User: The target is a bacterial STAS/SEC14 domain-containing protein.

Target sequence: MTIGFDEIQVDKTLKGTIVTLRIKEKLYKKDYQTFVPMIESQIQNSCPIRLMVELHDFEGWTAGALWEDTKFTAKHYKDIDRLAVVGESRWPKGVTVFSKPFTAADVRYFDMQEIDSARKWIRGG

Starting binder: DEEPLSPKNSKKVLADFRRMMDEDIAAMKKSGEDPKLIKEYIKIENERMKLYKEMLKEMAKEEQ

In silico complex, binder last:
Amino acid sequence: MTIGFDEIQVDKTLKGTIVTLRIKEKLYKKDYQTFVPMIESQIQNSCPIRLMVELHDFEGWTAGALWEDTKFTAKHYKDIDRLAVVGESRWPKGVTVFSKPFTAADVRYFDMQEIDSARKWIRGG
Amino acid sequence: DEEPLSPKNSKKVLADFRRMMDEDIAAMKKSGEDPKLIKEYIKIENERMKLYKEMLKEMAKEEQ
């Protein structure tokens, strides 16, 4: 059972596949074990992909989640070319943890009030 | 279950993270995984540890 992972949406566009994750509160190891295979399936179909991560009332990562995130990043750092992270203002530049290992990706942070801008950006050219 | 990483609990959470990594790496060595790949995992984990520490410093500054 996942606790933080709420929803995944996949949109196949002319610009590529967009995967949107909705996270609520906390990221646990089991969340990654659930959504990483789903993301990997999309990467196998079309690479690179675009990833949008919505962090609703986000409280951070457990130790298990941090390790799963590290493994995912090490495996797929070239497989993502745009990453939008949408969250609340209390998560400052430290959210760059999502972004730094994806050196080939354009990474942007959006506040939750800017979520429509994030959706427009992740779809653009 | 475990508490998420925060400035208040960072020593415990990062120690648990390191322990989980060490356990997985030991298992990889026992299964005969390529030492070069193991070294790469360790390198990336060390870089992520630095990023988590920087994030924690930023979070602590906002509280002050």
């Amino acid at each position: 059972m996942t606790i933080g992972f709420d929803e995944i949406q996949v949109d196949k566009t002319l610009k590529g596949t967009i995967v949107t994750l909705r996270i609520k509160e906390k990221l646990y190891k089991k969340d990654y074990q659930t959504f990483v295979p789903m993301i990997e399936s999309q990467i196998q179909n079309s690479c690179p992909i675009r990833l949008m991560v919505e962090l609703h009332d986000f409280e951070g990562w457990t130790a298990g989640a941090l390790w799963e995130d590290t493994k995912f990043t090490a495996k797929h750092y070239k497989d993502i070319d745009r990453l939008a992270v949408v969250g609340e203002s209390r998560w400052p530049k430290g959210v760059t943890v999502f972004s730094k290992p994806f050196t080939a990706a354009d990474v942007r942070y959006f506040d939750m009030q800017e979520i429509d801008s994030a959706r427009k950006w992740i779809r653009g050219g | 279950d475990e508490e998420p990483l925060s400035p208040k609990n960072s020593k415990k959470v990062l120690a648990d993270f390191r322990r989980m990594m060490d356990e997985d790496i030991a298992a990889m060595k026992k299964s005969g995984e390529d030492p070069k790949l193991i070294k790469e995992y360790i390198k990336i984990e060390n870089e992520r540890m630095k990023l988590y520490k920087e994030m924690l410093k930023e979070m602590a500054k906002e509280e002050q």

Structures and binding changes alike come from a computational model, not from measurement.

What does M21I/E47K do to the binder?

Model: It is predicted to be damaging. Binder M21, in helix 1, rests against target W67, while binder E47, in helix 2, has no steady partner. A branched isoleucine may fit the tryptophan less well than flexible methionine, but the variant has no reliable pose to confirm this. The starting binder remains the parent sequence.

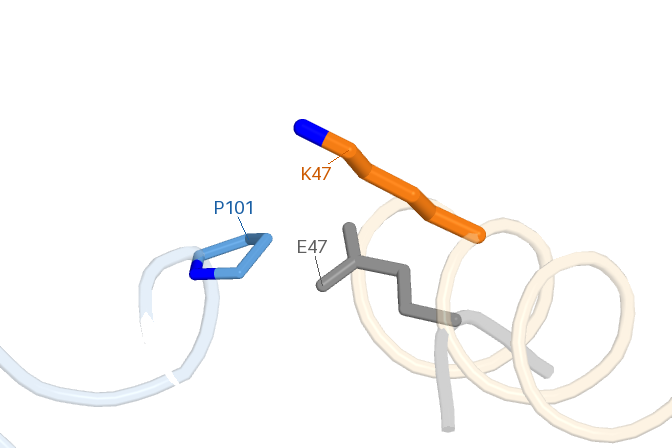
E47K is shown with target P101, with the old side chain gray, the new one orange and the target's residues blue. Here and below, any dashes link polar atoms that lie close in one sampled model; some don't hold up in repeat predictions, and the text doesn't count them.

User: What about V13L/E62Q?

Model: Predicted binding is much weaker. Binder V13 touches target A63, and binder E62 makes no lasting contact. Leucine might crowd the fit against that alanine, though the model cannot place this variant with confidence.

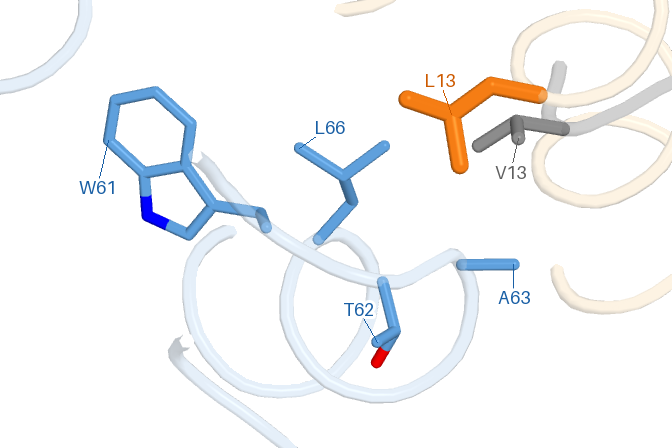
V13L is overlaid on the parent's pose beside target W61, T62, A63 and L66.

User: And V13I/M55F?

Model: This is a predicted loss. Binder M55 lies against target W91 and G94, where a rigid ring may adapt less easily than methionine. The new pose is uncertain, and extra bulk at binder position 13 could also matter.

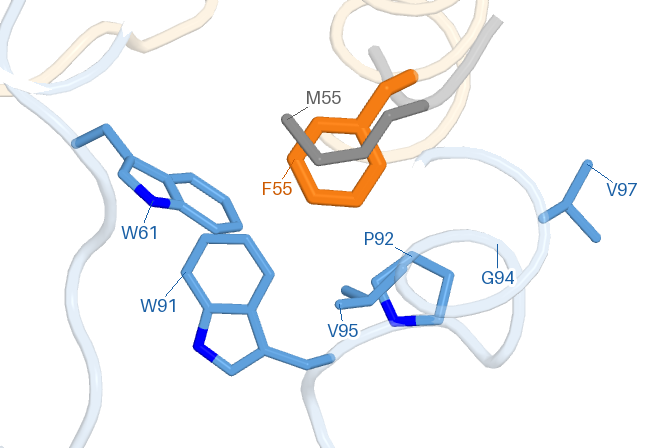
M55F appears with target W91, G94 and V97.

User: How does P4K/Y52L fare?

Model: It is less likely to bind, by the model. In the binder's opening loop, P4 meets target K26, E59 and G60, while binder Y52 spans target L66 and V97. The new contacts are unresolved, but lysine may loosen the loop, and leucine offers less surface than tyrosine.

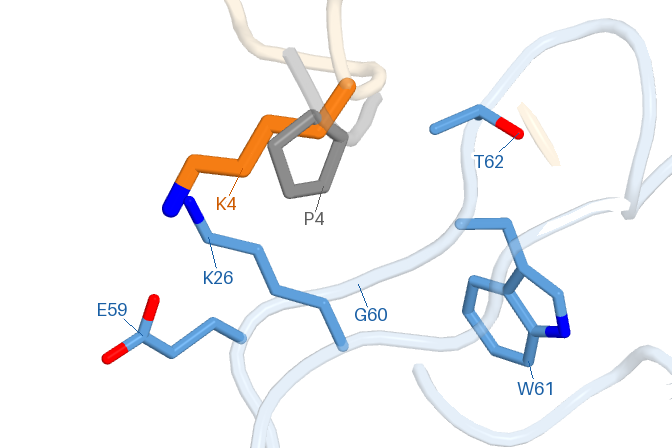
P4K is shown near target K26, E59 and G60.

User: What happens with D1A/E2N?

Model: Predicted binding is weaker. Binder E2 leans on target T62, while binder D1 has no regular partner. Two negative charges disappear, but without a dependable pose the contacts do not explain the result.

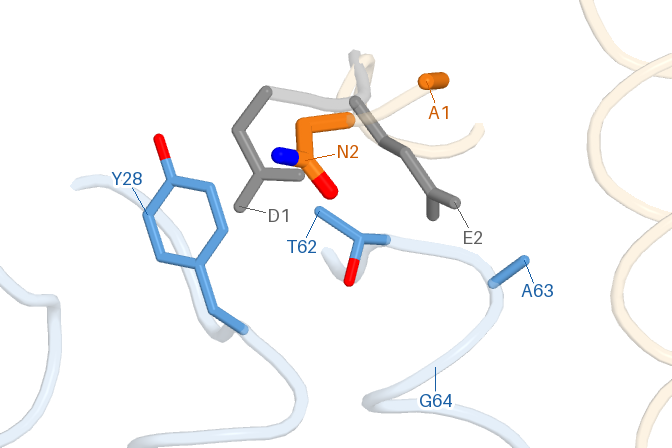
D1A/E2N appears with target Y28, T62, A63 and G64.

User: What about P4A/L14Y?

Model: The predicted loss is large. Alanine removes the proline ring that sits against the target's loops, possibly making the binder's own loop floppier. Binder L14 has no steady target contact, though a tyrosine there might disturb the binder's fold. The variant's placement is unclear.

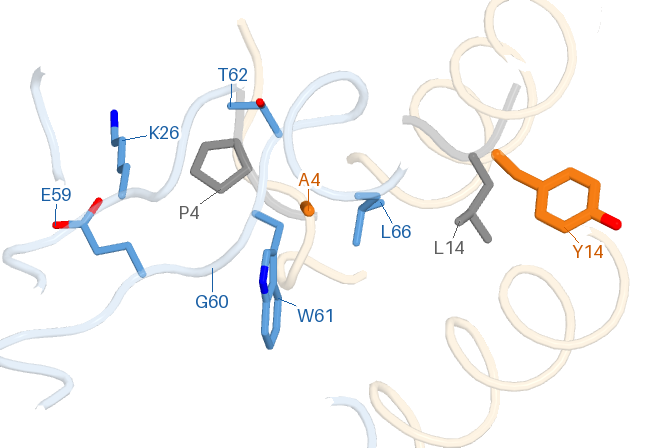
P4A/L14Y is overlaid on the parent's pose with target K26, E59, G60 and L66.

User: And E3K/E62D?

Model: The pair is predicted to be damaging. Binder E3 only grazes target K26, W61 and T62, and binder E62 has no stable partner. The new lysine could repel target K26, but no trustworthy pose is available to check.

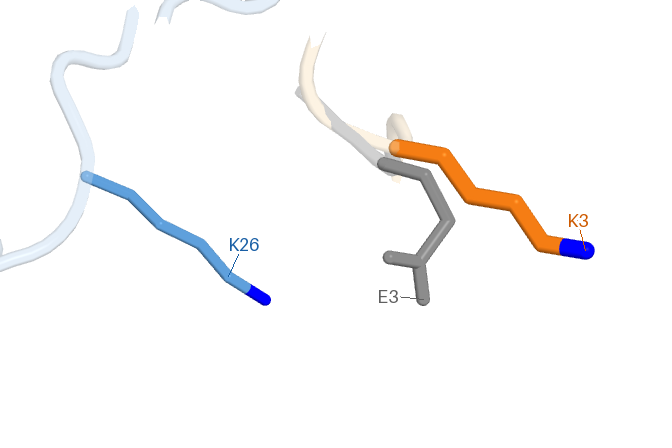
E3K is shown beside target K26.

User: How does D16W/F17V compare?

Model: By the model, it is less likely to bind. Binder F17 covers target A63, L66 and W67, whereas binder D16 just brushes that alanine. Valine may be too short for this hydrophobic patch, although the pose is unsettled and the added tryptophan could contribute.

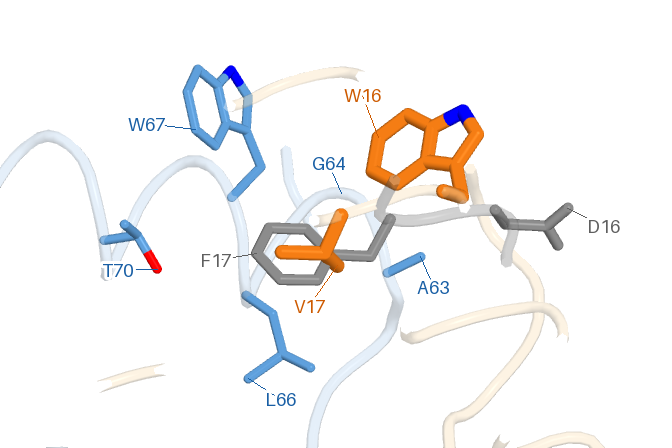
D16W/F17V appears with target A63, L66, W67 and T70.

User: What does P4N/E58K do?

Model: Predicted binding is far weaker, and no convincing pose emerges. The binder again loses its loop proline. Binder E58 is also in marginal contact with target K93, so reversing its charge might add repulsion.

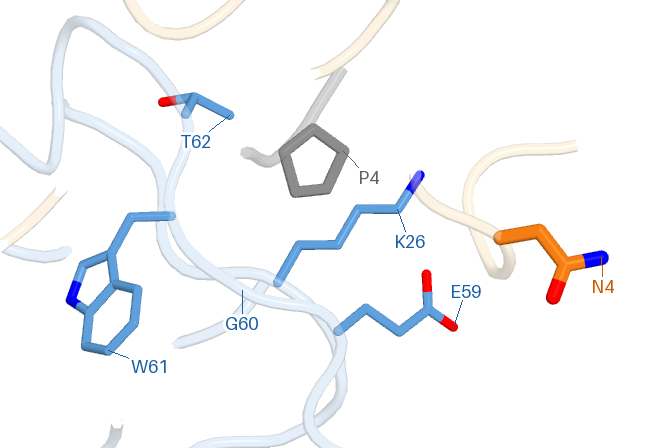
P4N is laid onto the parent's pose near target K26, E59 and G60.

User: What about M20L/M21I?

Model: It gives a predicted loss. Binder M20 rests on target A63 and G64, next to binder M21 on target W67. The new contacts are uncertain. Both variants containing M21I fare worse, which casts suspicion on that substitution without isolating it.

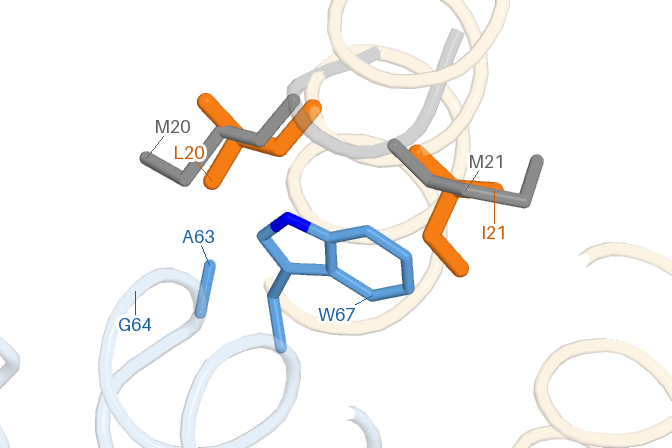
M20L/M21I is overlaid on the parent's pose with target A63, G64 and W67.

User: And E2D/D24L?

Model: This variant is predicted to be damaging. Binder D24 hydrogen-bonds to target W67 and forms a salt bridge with target K71, and leucine can do neither. That is a plausible cause, though the pose is unreliable and E2D also shortens the side chain that reaches target T62.

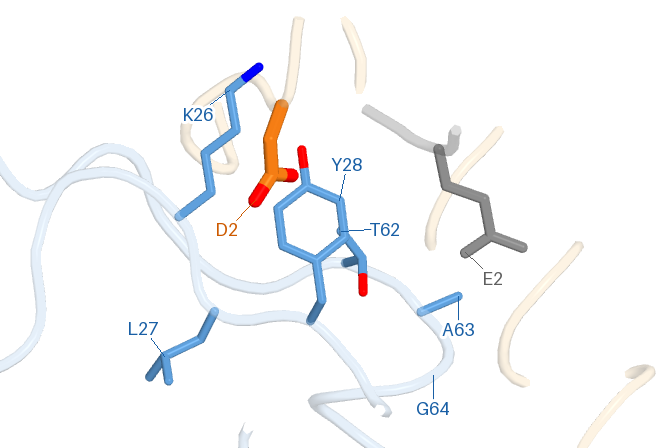
E2D is laid onto the parent's pose beside target K26, Y28 and T62.

User: How does E2L/Y52M fare?

Model: Predicted binding is weaker. Leucine puts a nonpolar group where the binder meets polar target T62, and methionine replaces the ring lying on target L66 and V97. Either could be costly, and the model settles on no clear arrangement.

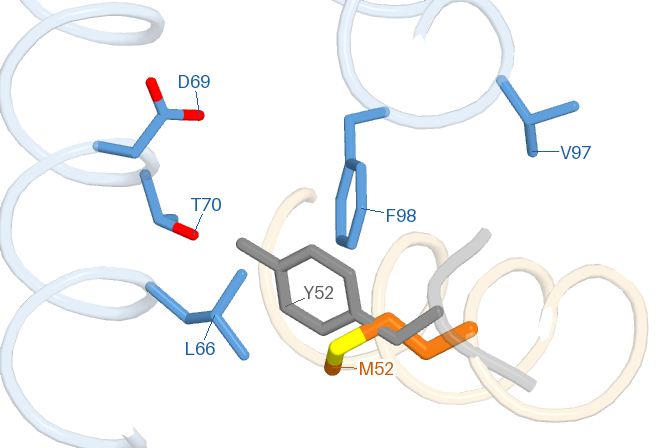
Y52M is shown with target L66, V97 and F98.

User: What happens with P4Q/M21W?

Model: The model makes it less likely to bind. The loop proline goes, and a bulky tryptophan replaces the methionine against target W67. A looser loop and crowding are both possible, but the new interface is undefined.

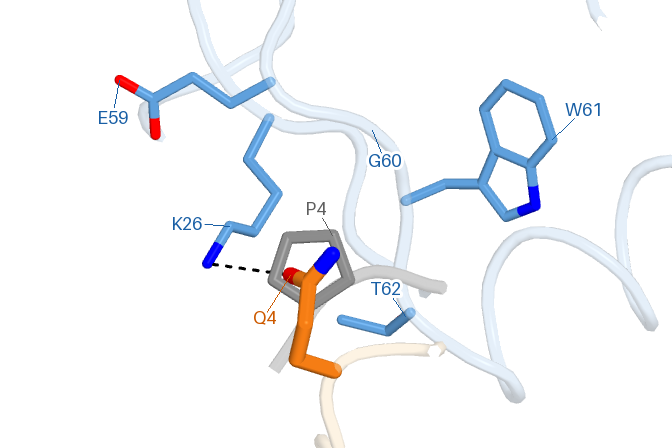
P4Q appears near target K26, E59 and G60.

User: What about D16N/L51V?

Model: It is predicted to be strongly damaging. Binder L51 contacts target K100, while binder D16 hardly reaches target A63. Valine is shorter than leucine and less suited to a helix, but with no secure pose, these modest contacts leave the size of the loss unexplained.

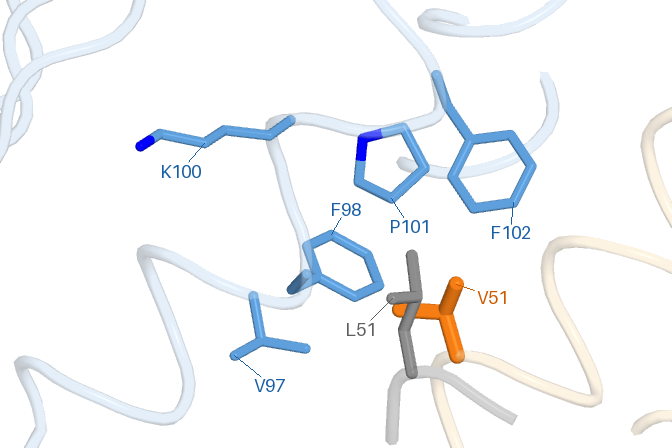
L51V is shown with target V97, F98 and K100.

User: And E3R/I44A?

Model: The result is a predicted loss. Binder I44 sits against target T70 and A74, where alanine may leave a gap, and the arginine brings positive charge near target K26. The pose is doubtful, so both ideas are inferences. The parent sequence is still the starting binder.

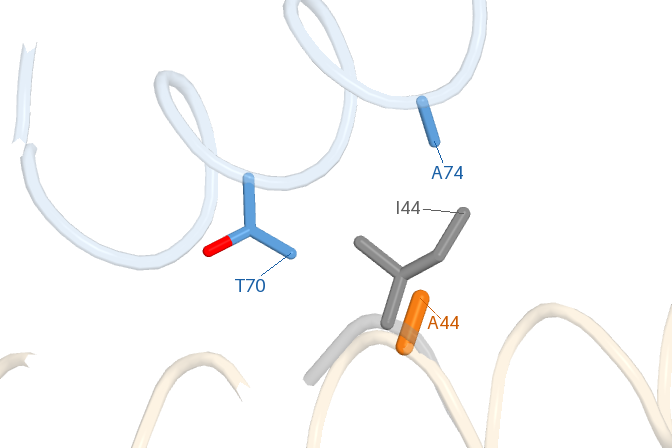
I44A is overlaid on the parent's pose beside target T70 and A74.

User: What does R48W/Y52I do?

Model: It weakens predicted binding. Binder R48 makes a salt bridge with target D69 and a hydrogen bond to target T73. Tryptophan cannot supply that charge, and Y52I removes a ring from the hydrophobic contact nearby. Both may matter, though the variant cannot be placed reliably.

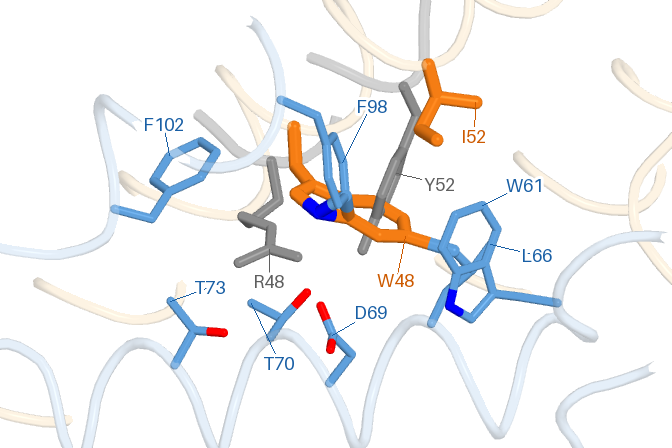
R48W/Y52I appears with target L66, D69, T73 and F98.

User: How does M20L/I44V fare?

Model: It brings a large predicted gain and becomes the parent sequence. Binder L20 keeps the contact with target A63 but lets go of G64. Binder V44 retains target T70 and A74 and adds T73 and P101. Elsewhere, binder R48 gains a hydrogen bond to the backbone of target F98, and binder M59 reaches target P92.

The slightly smaller valine may let helix 2 settle closer. M20L also occurs in a losing variant, but with a different partner, so neither substitution can take sole credit.

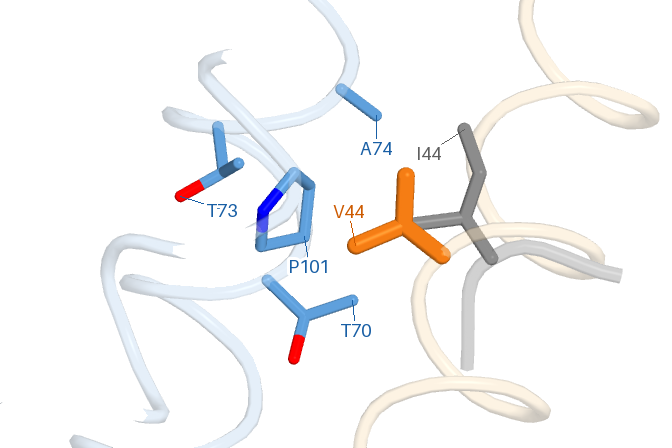
I44V is shown with target T70, T73, A74 and P101.

User: What about F17Y/Y41A?

Model: It is predicted to be advantageous, and both substitutions join the parent sequence. Binder Y17 stays against target L66 and W67, loses target A63 and adds a hydrogen bond to target T70. Binder A41 keeps only target W67, where the tyrosine also touches K71 and A74. Binder L37 and Y52 pick up target A74 and V97 respectively, while binder M55 and M59 lose target F98 and P92.

The new hydroxyl may suit the polar edge of this hydrophobic patch, and alanine may make room for neighboring side chains, but their effects are not separated.

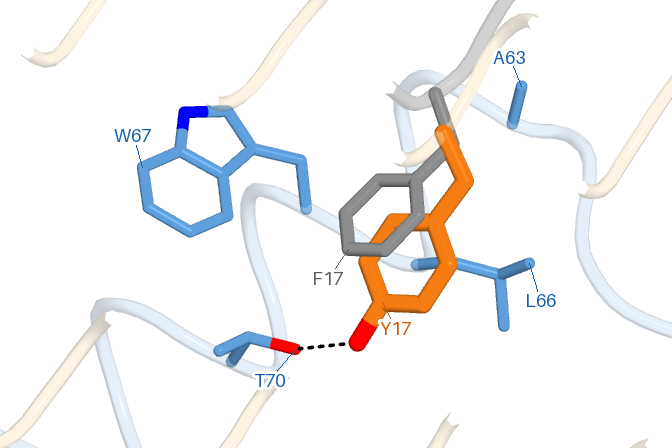
F17Y appears with target A63, L66, W67 and T70.

User: And Y17M/V44F?

Model: Predicted binding is much weaker, so the parent sequence stays. Binder M17 touches target A63, L66 and W67 but lacks the hydrogen bond to target T70. Binder F44 keeps target T73 and A74 and trades T70 for Y77. Binder E40 loses target A74 and Y77, and binder Y52 loses target V97, although binder L5, E45 and R48 gain contacts. The large ring may displace helix 2, and the missing hydrogen bond may add to the cost.

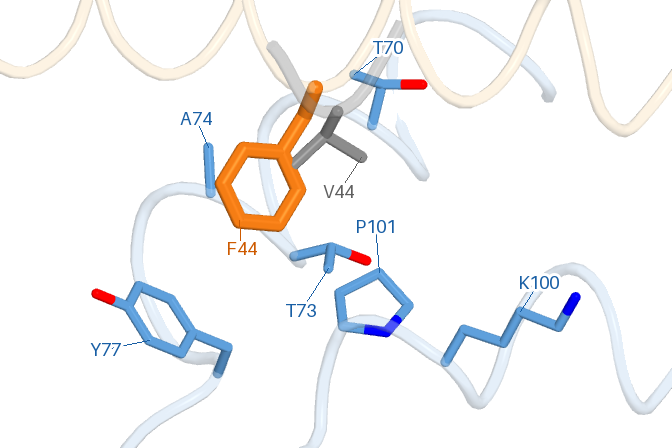
V44F is shown with target T70, T73, A74 and Y77.

User: Which design is best overall?

Model: The F17Y/M20L/Y41A/I44V variant is, with a confidently modelled interface and much stronger predicted binding than the start.

Its sequence: DEEPLSPKNSKKVLADYRRLMDEDIAAMKKSGEDPKLIKEAIKVENERMKLYKEMLKEMAKEEQ

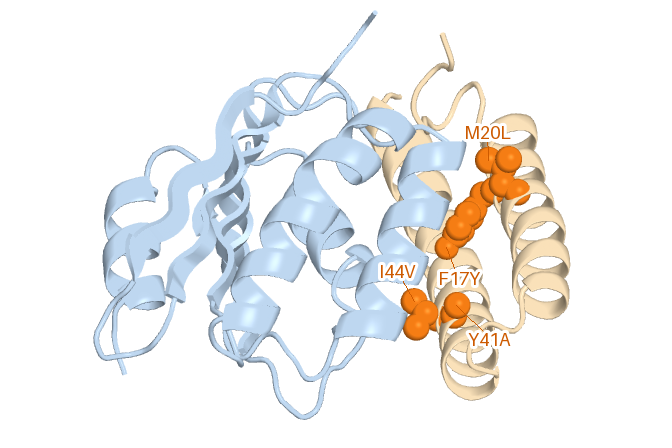
The whole final complex shows the target in pale blue and the binder in pale orange, with the side chains of F17Y/M20L/Y41A/I44V as orange spheres.

User: What does this target want from a binder?

Model: The predictions favor close coverage of the target helix from A63 to K75. Binder Y17, M21, I25 and A41 surround target W67, with the tyrosine also hydrogen-bonding to target T70. The favored binder has leucine at position 20 and compact side chains elsewhere: valine at 13 and 44, and alanine at 41. Matched charges complete this face, pairing binder D24 with target K71 and binder R48 with target D69.

On one flank, binder P4 fits against the target's loops, binder L5 makes a backbone hydrogen bond with target W61, and binder E2 bonds to target T62. On the other, binder L51, Y52 and M55 supply hydrophobic surface for target V97 and W91.

Because the substitutions come in pairs, individual preferences remain inferences. The predictions argue against replacing the binder's P4, removing the charges at 24 or 48, giving up the rings at 17 or 52, putting isoleucine or tryptophan at 21, shortening L51, or making position 44 as small as alanine or as large as phenylalanine.